# Fitting a nanobody to a SnoaL-like domain

How does a protein cover a surface that is partly oily and partly polar? Burying hydrocarbon is favorable, but a polar group stripped of water needs a new partner, and every side chain has to fit. That is the problem at this site on a SnoaL-like domain-containing protein from Gammaproteobacteria, where helices, strands and loops meet. Every structure and outcome here reflects a computational model's judgment, and none comes from an experiment.

Target sequence: MTTSETTIRAYIDAYNAFDIGKMCSLMHDDILFENITGEAVNLRTSGLDEFRQTAEQGKVWFSERLQTIKRIEDAGSHNVVEISYTAIVAVDLPNGLKKGDDLSLEGVSHFYITDGKISILRDFS

Starting nanobody sequence: QVQLVESGGGLVQAGGSLRLSCAASGSISIFYPYGWYRQAPGKQRELVAAIIGVKFIKYADSVKGRFTLSRDNAKNTVYLQMNSLKPEDTAVYYCNVYDEEDYWGQGTQVTVSS

In silico complex, binder last:
Amino acid sequence: MTTSETTIRAYIDAYNAFDIGKMCSLMHDDILFENITGEAVNLRTSGLDEFRQTAEQGKVWFSERLQTIKRIEDAGSHNVVEISYTAIVAVDLPNGLKKGDDLSLEGVSHFYITDGKISILRDFS
Amino acid sequence: QVQLVESGGGLVQAGGSLRLSCAASGSISIFYPYGWYRQAPGKQRELVAAIIGVKFIKYADSVKGRFTLSRDNAKNTVYLQMNSLKPEDTAVYYCNVYDEEDYWGQGTQVTVSS
């Protein structure tokens, strides 16, 4: 297992544990995070403060969450990680989702790792 | 106090595109669940698109592949890009933010002519 794979797996484990502090410890101070759906960037954060704020809010809406790594591919400049996502809704929402509803999606994450820390993370779905 | 300001509605020919915007003001974060809903005359308000957390976006089946939800944190604004519009998309479109309470915009009219 490469050093990059070790970092990626540690990040995913921290995500699954709702451990925002550990997620941030694996990132550079000037981390760029983007969430992309289709062709649209629907969320961008710059730096750890913005990333932490976003990650902490995600804990409010889900009682369980799980990213499962399906494949890691070294693309040279970054790693391409195929991921299955699941989550359980924590509260009733006005959009029709109910507490206990399960959500799932398939996606790909691009991890750019510099000096053993994540410098860019792009989540595609 | 949270206020939602909607814009971007109008009259468009079938097959056309519109982009709706919902700007939130006050101390609310756009990281809370956002959604777009619509109501056609004589019908109940129905979900169009909503985002929960960072990555889970739900679209109504009738708009999947044609509508795209996005947001801009710096402007505290969410967008609904509506492509390949059809006459049945004609409705008043409402923005909603859930922050322990429901906050709704005033609505913006979208009219798609055949």

Residues are numbered sequentially along each chain, without an antibody numbering scheme. At the start, the binder's CDR1 and CDR3 loops lie around target Trp61 and Leu93, CDR2 reaches the target's strands, and the framework hydrogen-bonds to target backbone. Each round modifies the best design so far and is compared with it.

## Round 1: Y32G + D99L

What happens when CDR1 loses a ring and CDR3 trades an acid for leucine?

Prediction: The effect is positive, and both substitutions are kept. Binder Tyr32 rested against target Trp61, which Gly32 only grazes. Leu99 now reaches that tryptophan, whereas Asp99 had no steady partner. Leucine plausibly suits the aromatic surface, but either substitution could account for the gain.

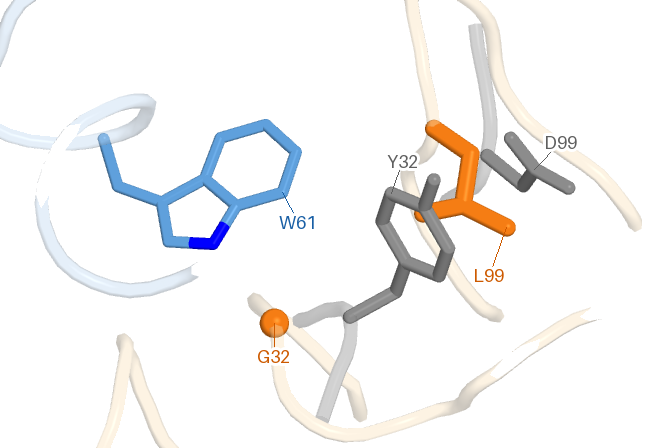
Y32G + D99L beside target Trp61, with old side chains gray, new ones orange and target residues blue. These views use one predicted model apiece and draw its polar contacts as dashes; a bond that most other predictions lack is treated as absent in the text.

## Round 2: F31L

Does it matter whether this hydrophobic CDR1 residue is aromatic?

Prediction: The effect is about neutral, so Phe31 stays. Leucine preserves the contacts with target Thr54 and Gln57 but gives up Gln53, and binder Leu99 slips off target Trp61. The ring seems dispensable against this helix.

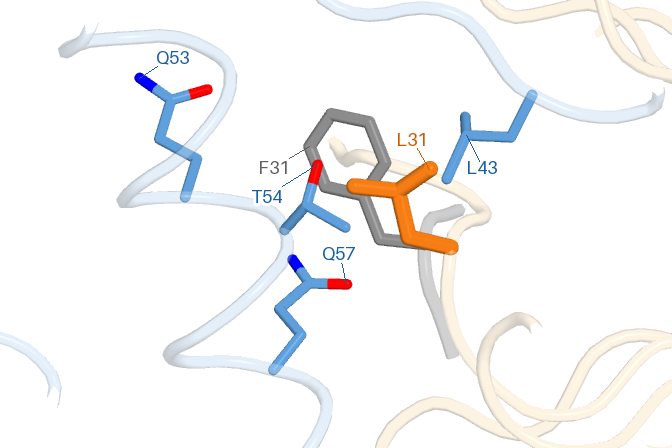
F31L with target Leu43, Gln53, Thr54 and Gln57.

## Round 3: P33V

What comes of replacing a CDR1 proline with valine?

Prediction: A positive effect makes this the best design so far. Both residues lie against target Trp61 and Leu93, so their own contacts do not explain it. Elsewhere, binder Lys58 gains target Leu97 while binder Tyr37 loses some packing. Valine may free the backbone to settle while keeping the patch nonpolar.

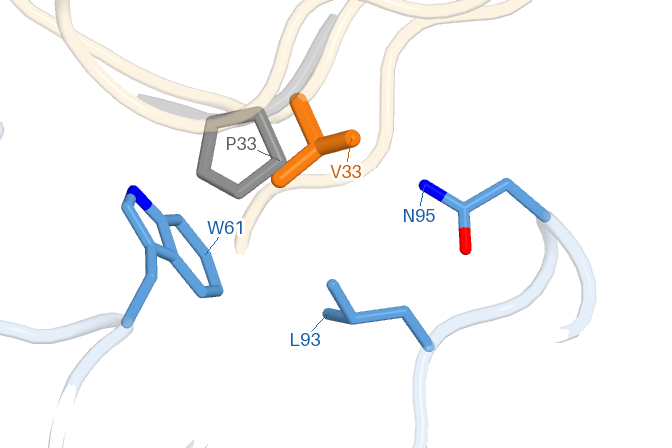
P33V with target Trp61, Leu93 and Asn95.

## Round 4: K55G

Can CDR2 do without this lysine?

Prediction: The effect is strongly negative. Binder Lys55 lay along target Tyr85 and formed a salt bridge with target Asp123. With glycine, the model finds no reliable binding arrangement. Lysine probably serves twice, offering hydrocarbon to the ring and positive charge to the acid, though glycine may also loosen the loop.

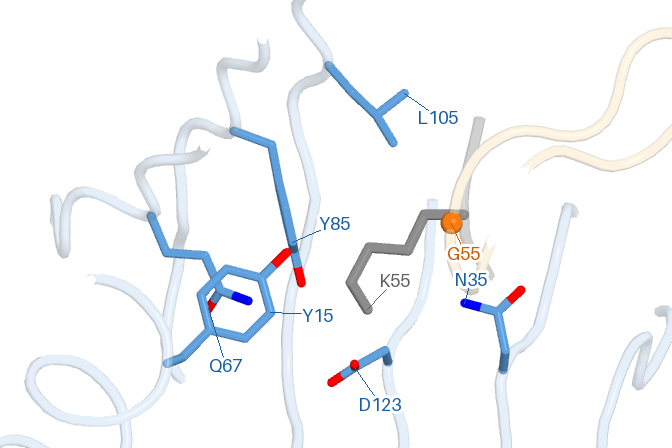
K55G with target residues including Tyr85, Leu105 and Asp123.

## Round 5: I30N

How does a polar amide fare in place of a CDR1 isoleucine?

Prediction: Its effect is negative. Binder Ile30 only brushed target Gln57, and asparagine merely skims Gln53, Gln57 and Trp61 on the target. Binder Phe31, Leu47 and Lys58 each lose a contact, so the cost may be indirect.

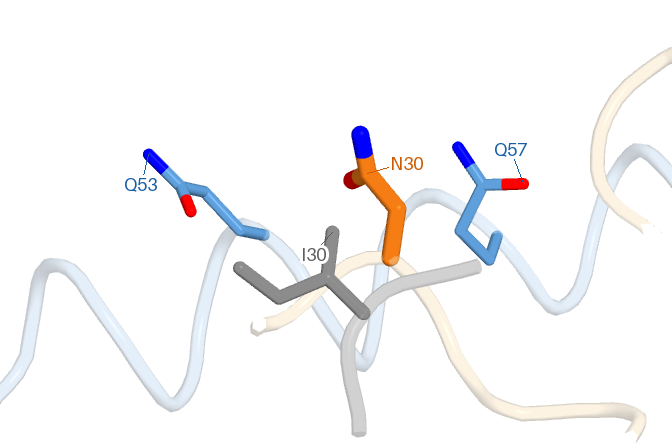
I30N near target Gln53 and Gln57.

## Round 6: S29H + Y98S + L99Y

What if CDR1 gains a histidine while the CDR3 tyrosine moves along by one position?

Prediction: Together they have a negative effect. Binder Tyr98 covered target Trp61, Leu93 and Pro94, a patch that serine hardly reaches. Tyr99, like the leucine before it, only grazes the tryptophan, and His29 adds faint contact with the target helix. The missing ring at 98 is a plausible cause, but it is not tested alone.

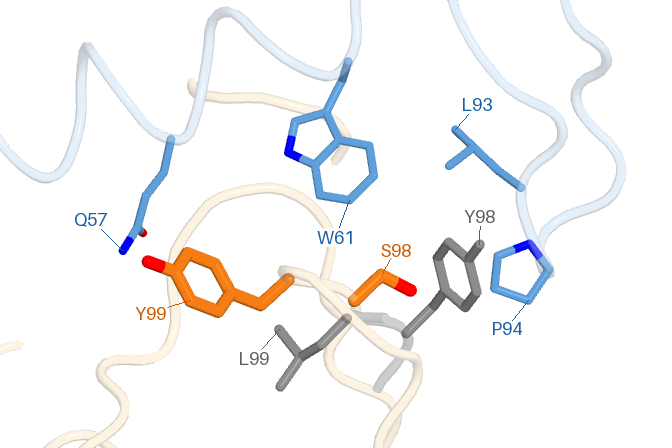
Y98S + L99Y with target Gln57, Trp61, Leu93 and Pro94.

## Round 7: F31L + Y34W + Y98F

What follows when leucine returns at 31 and two tyrosines become other aromatics?

Prediction: The combined effect is positive, and all three are carried forward. Binder Phe31 met only target Gln57, while Leu31 also reaches target Leu43, Thr54 and Gly58, and its backbone hydrogen-bonds to target Trp61. Phe98 retains the tyrosine's partners without a hydroxyl. Neither residue at binder position 34 steadily touches the target. Since F31L alone was neutral earlier, we cannot simply credit leucine.

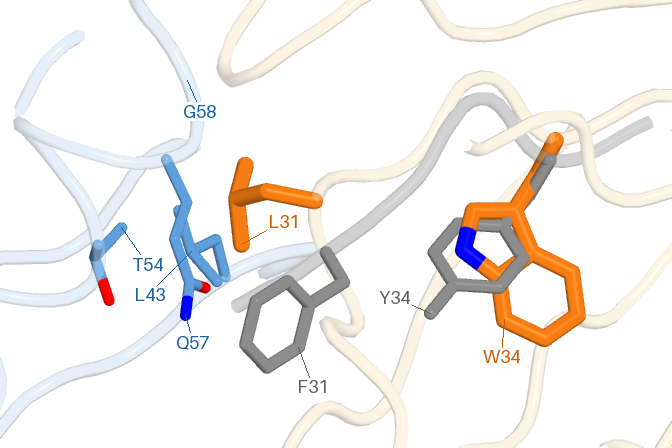
F31L + Y34W with target Leu43, Thr54, Gln57 and Gly58.

## Round 8: I51S

What does shrinking this CDR2 isoleucine to serine do?

Prediction: The effect is negative. Binder Ile51 had only glancing contact with target Asn42, and serine has no steady contact. However, binder Ile52 loses target Trp61, Lys55 loses target Leu105, and Arg71 loses its hydrogen bond to the target Asn42 backbone. Isoleucine may brace the loop from within.

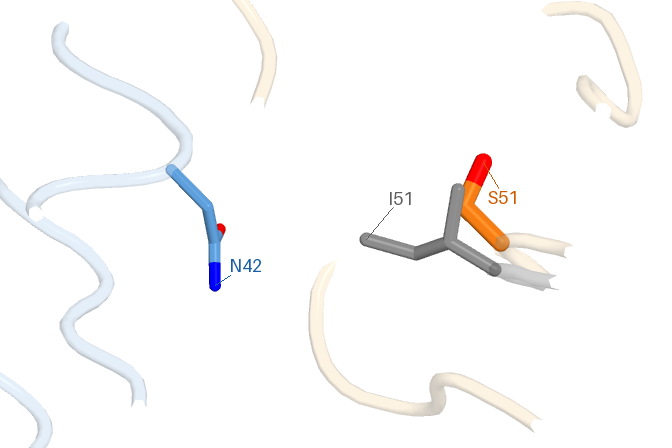
I51S near target Asn42.

## Round 9: V54L

How much difference does one extra carbon make in CDR2?

Prediction: It has a large negative effect. Binder Val54 nestled against target Phe33, Asn35 and Leu43. Leucine keeps Phe33 and the backbone hydrogen bond to Asn35, but its other packing shifts to target Phe51, Thr54 and Ala55. Binder Ser29 also loses its hydrogen bond to target Gln57. The longer side chain seems to alter how the binder sits.

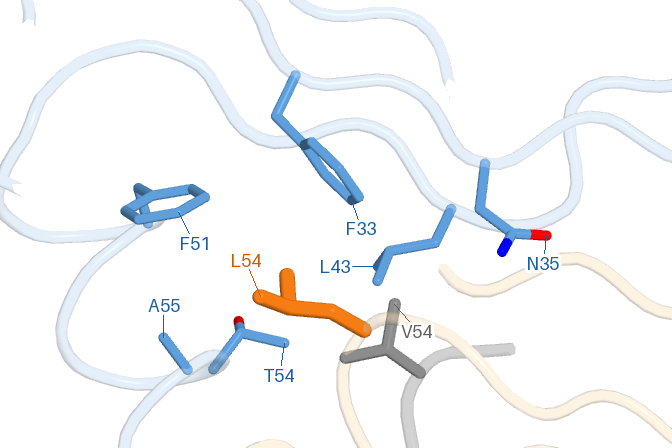
V54L with target Phe33, Asn35, Leu43, Phe51, Thr54 and Ala55.

## Round 10: I52T + F56G

What if two hydrophobic CDR2 residues give way to threonine and glycine?

Prediction: The effect is sharply negative. Binder Ile52 touched target Trp61, Phe62, Leu93 and Leu97, while Phe56 spanned target Phe62, Tyr85, Ala87 and Leu103 through Leu105. Afterward, the complex cannot be modelled with confidence. Lost nonpolar burial is the likely reason, though the two losses are not separated here.

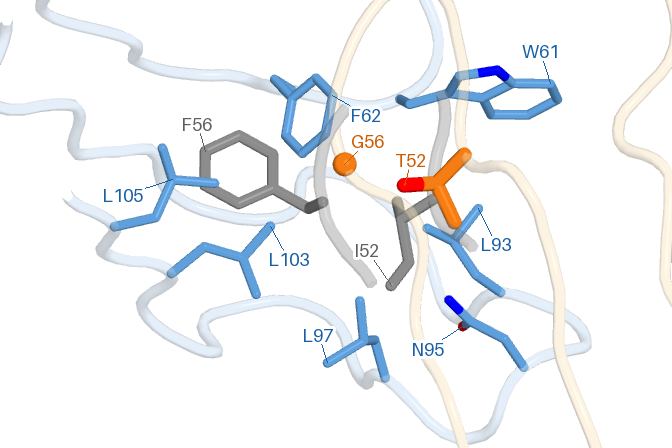
I52T + F56G with target residues including Trp61, Phe62, Leu93, Leu97, Leu103 and Leu105.

## Round 11: D102L

How does leucine compare with aspartate late in CDR3?

Prediction: The effect is positive, and Leu102 joins the best design so far. Both side chains rest on target Pro94, so no new partner explains the result. A proline ring is largely hydrocarbon, and probably suits leucine better than a carboxylate that prefers water.

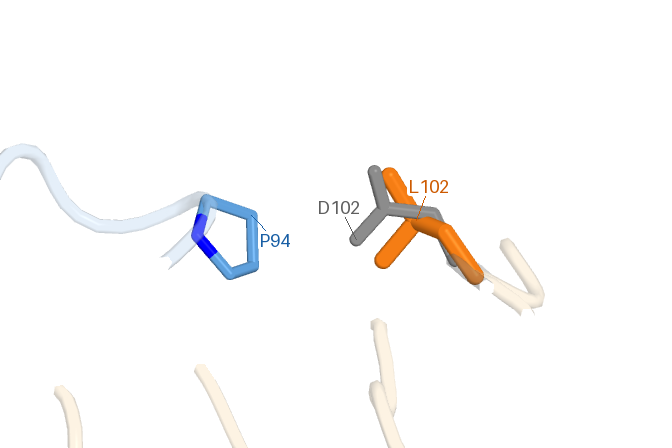
D102L beside target Pro94.

## Round 12: G53L + L99F

What happens when CDR2 and CDR3 both gain bulk?

Prediction: The pair has a strongly negative effect, leaving no dependable model of the complex. Binder Gly53 lay lightly against target Gly58, Trp61 and Phe62, and Leu99 skimmed the same tryptophan. Leucine at 53 may lack room or disfavor a backbone shape that glycine allows, but L99F could contribute too.

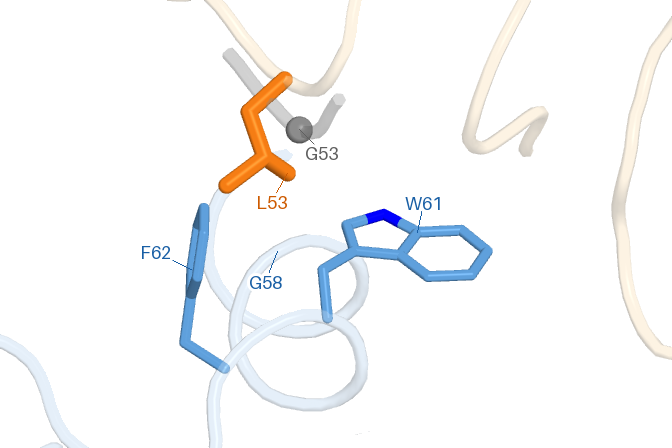
G53L with target Gly58, Trp61 and Phe62.

## Round 13: A50P

What does proline do at the beginning of CDR2?

Prediction: A large negative effect follows. Binder Ala50 sat against target Asn95, which proline only brushes, and binder Tyr37 loses its hydrogen bonds to the backbone of target Pro94 and Asn95. Proline lacks a backbone NH and may distort the strand that faces this target loop.

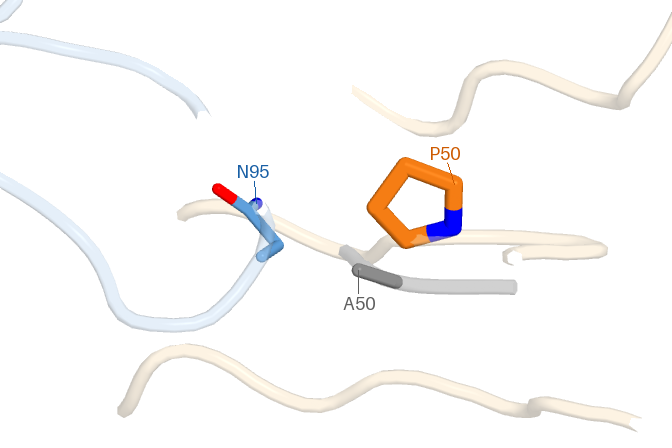
A50P near target Asn95.

## Round 14: V54M

How does flexible, unbranched methionine fare at position 54?

Prediction: The effect is strongly negative. Like leucine, it keeps target Phe33 and the backbone hydrogen bond, but trades valine's packing with target Asn35 and Leu43 for Phe51, Thr54 and Ala55. Binder Ser29 and Leu31 lose contacts with the target helix. Flexibility apparently does not make up for excess length.

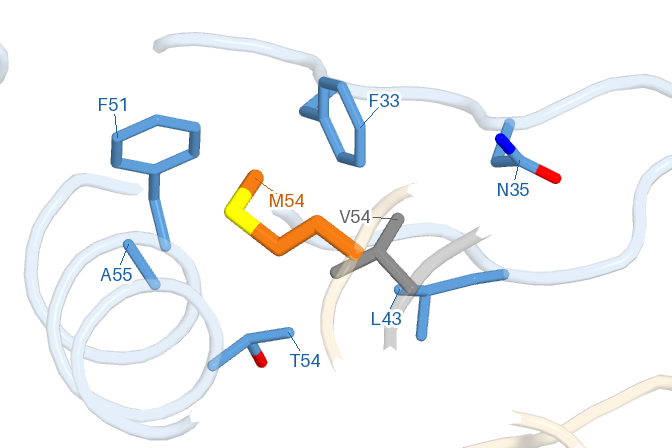
V54M with target Phe33, Asn35, Leu43, Phe51, Thr54 and Ala55.

## Round 15: I52S

What if position 52 alone becomes small and polar?

Prediction: The effect is severely negative. Serine replaces the isoleucine that bridged target Trp61, Phe62, Leu93 and Leu97, and no convincing complex emerges even with binder Phe56 present. This hydrophobic cluster appears to need a substantial nonpolar partner, which would fit round 10 as well.

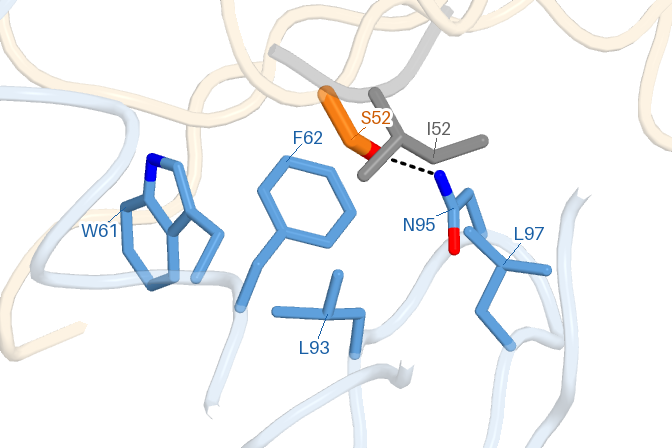
I52S with target Trp61, Phe62, Leu93, Asn95 and Leu97.

## Round 16: L31M + V33F + L99Y

What comes of methionine and phenylalanine in CDR1, with tyrosine in CDR3?

Prediction: Their joint effect is strongly negative. Binder Met31 lacks leucine's contact with target Gly58 and its backbone hydrogen bond to target Trp61. Binder Phe33 adds target Pro94 and Asn95 to valine's partners, while Tyr99 loses even leucine's light touch on the tryptophan. Crowding at 33 is possible, but no single substitution can be blamed.

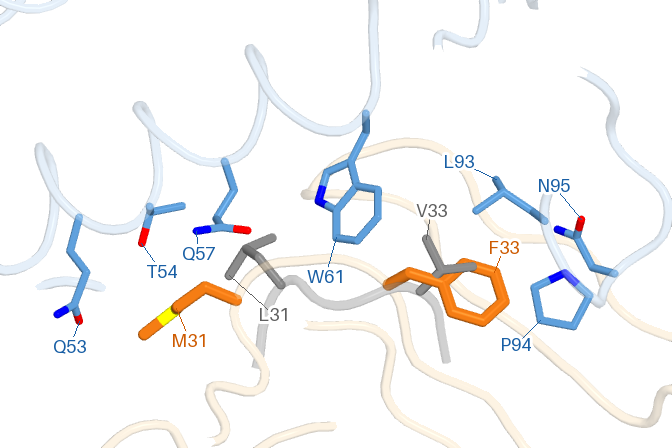
L31M + V33F with target residues including Thr54, Gln57, Trp61, Leu93, Pro94 and Asn95.

## Round 17: K58I

What happens when this CDR2 lysine becomes isoleucine?

Prediction: The effect is positive, and the substitution is kept. Binder Lys58 only skirted target Asn95, Gly96 and Leu97, whereas isoleucine settles against Leu97. Unlike binder Lys55, this lysine had no salt bridge with the target, so trading its charge for nonpolar packing plausibly costs little.

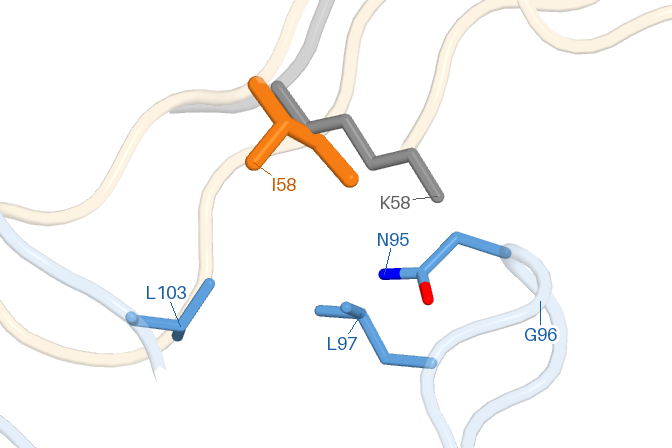
K58I with target Asn95, Gly96, Leu97 and Leu103.

## Round 18: V54L

How does leucine at 54 fare with Leu102 and Ile58 now in the binder?

Prediction: The effect is negative, though milder than in round 9. The backbone hydrogen bond survives, but packing again moves from target Asn35 and Leu43 toward Phe51, Thr54 and Ala55. Valine still seems the closer fit, and it stays.

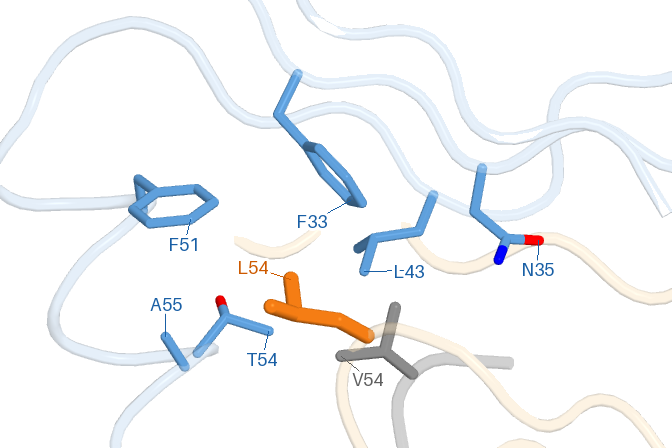
V54L with target Phe33, Asn35, Leu43, Phe51, Thr54 and Ala55.

## The resulting design

The best design overall comes from round 17 and carries F31L + Y32G + P33V + Y34W + K58I + Y98F + D99L + D102L. It is predicted to be far better than the start, with a confidently modelled interface.

Final sequence: QVQLVESGGGLVQAGGSLRLSCAASGSISILGVWGWYRQAPGKQRELVAAIIGVKFIIYADSVKGRFTLSRDNAKNTVYLQMNSLKPEDTAVYYCNVFLEELYWGQGTQVTVSS

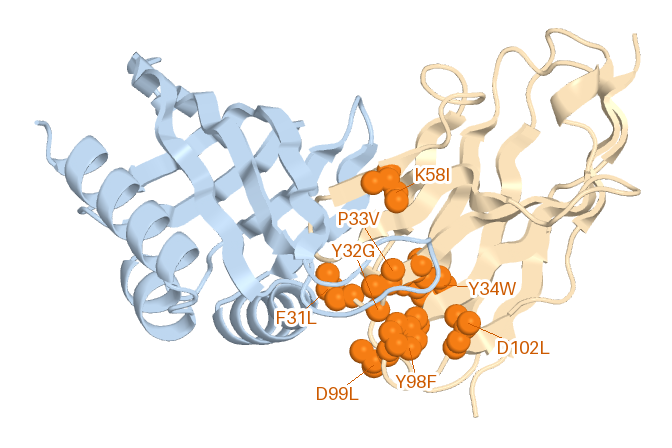
The whole final complex, with the target pale blue, the binder pale orange and side chains that differ from the start as orange spheres.

## What does this target want from a binder?

The predictions favor a closely fitted CDR2. That means a hydrophobic Ile52 against the target's Trp61, Phe62, Leu93 and Leu97 cluster, a compact Val54 beside target Phe33, and a positively charged Lys55 at target Asp123. Binder Phe56 makes broad contact and Gly53 sits in close quarters, although neither is tested alone.

Around that center, the predictions favor nonpolar side chains: Val33 at target Trp61 and Leu93, Ile58 at target Leu97, and Leu102 at target Pro94. Binder Leu31, Phe98 and Leu99 fit this pattern but arrive only in combinations. The favored design also keeps hydrogen bonds from framework Tyr37, Arg71 and Asn73 to the target's backbone.

The predictions argue against longer side chains at binder position 54, glycine at 55, proline at 50, and small polar replacements for the isoleucines at 30, 51 and 52, even where the original residue scarcely meets the target.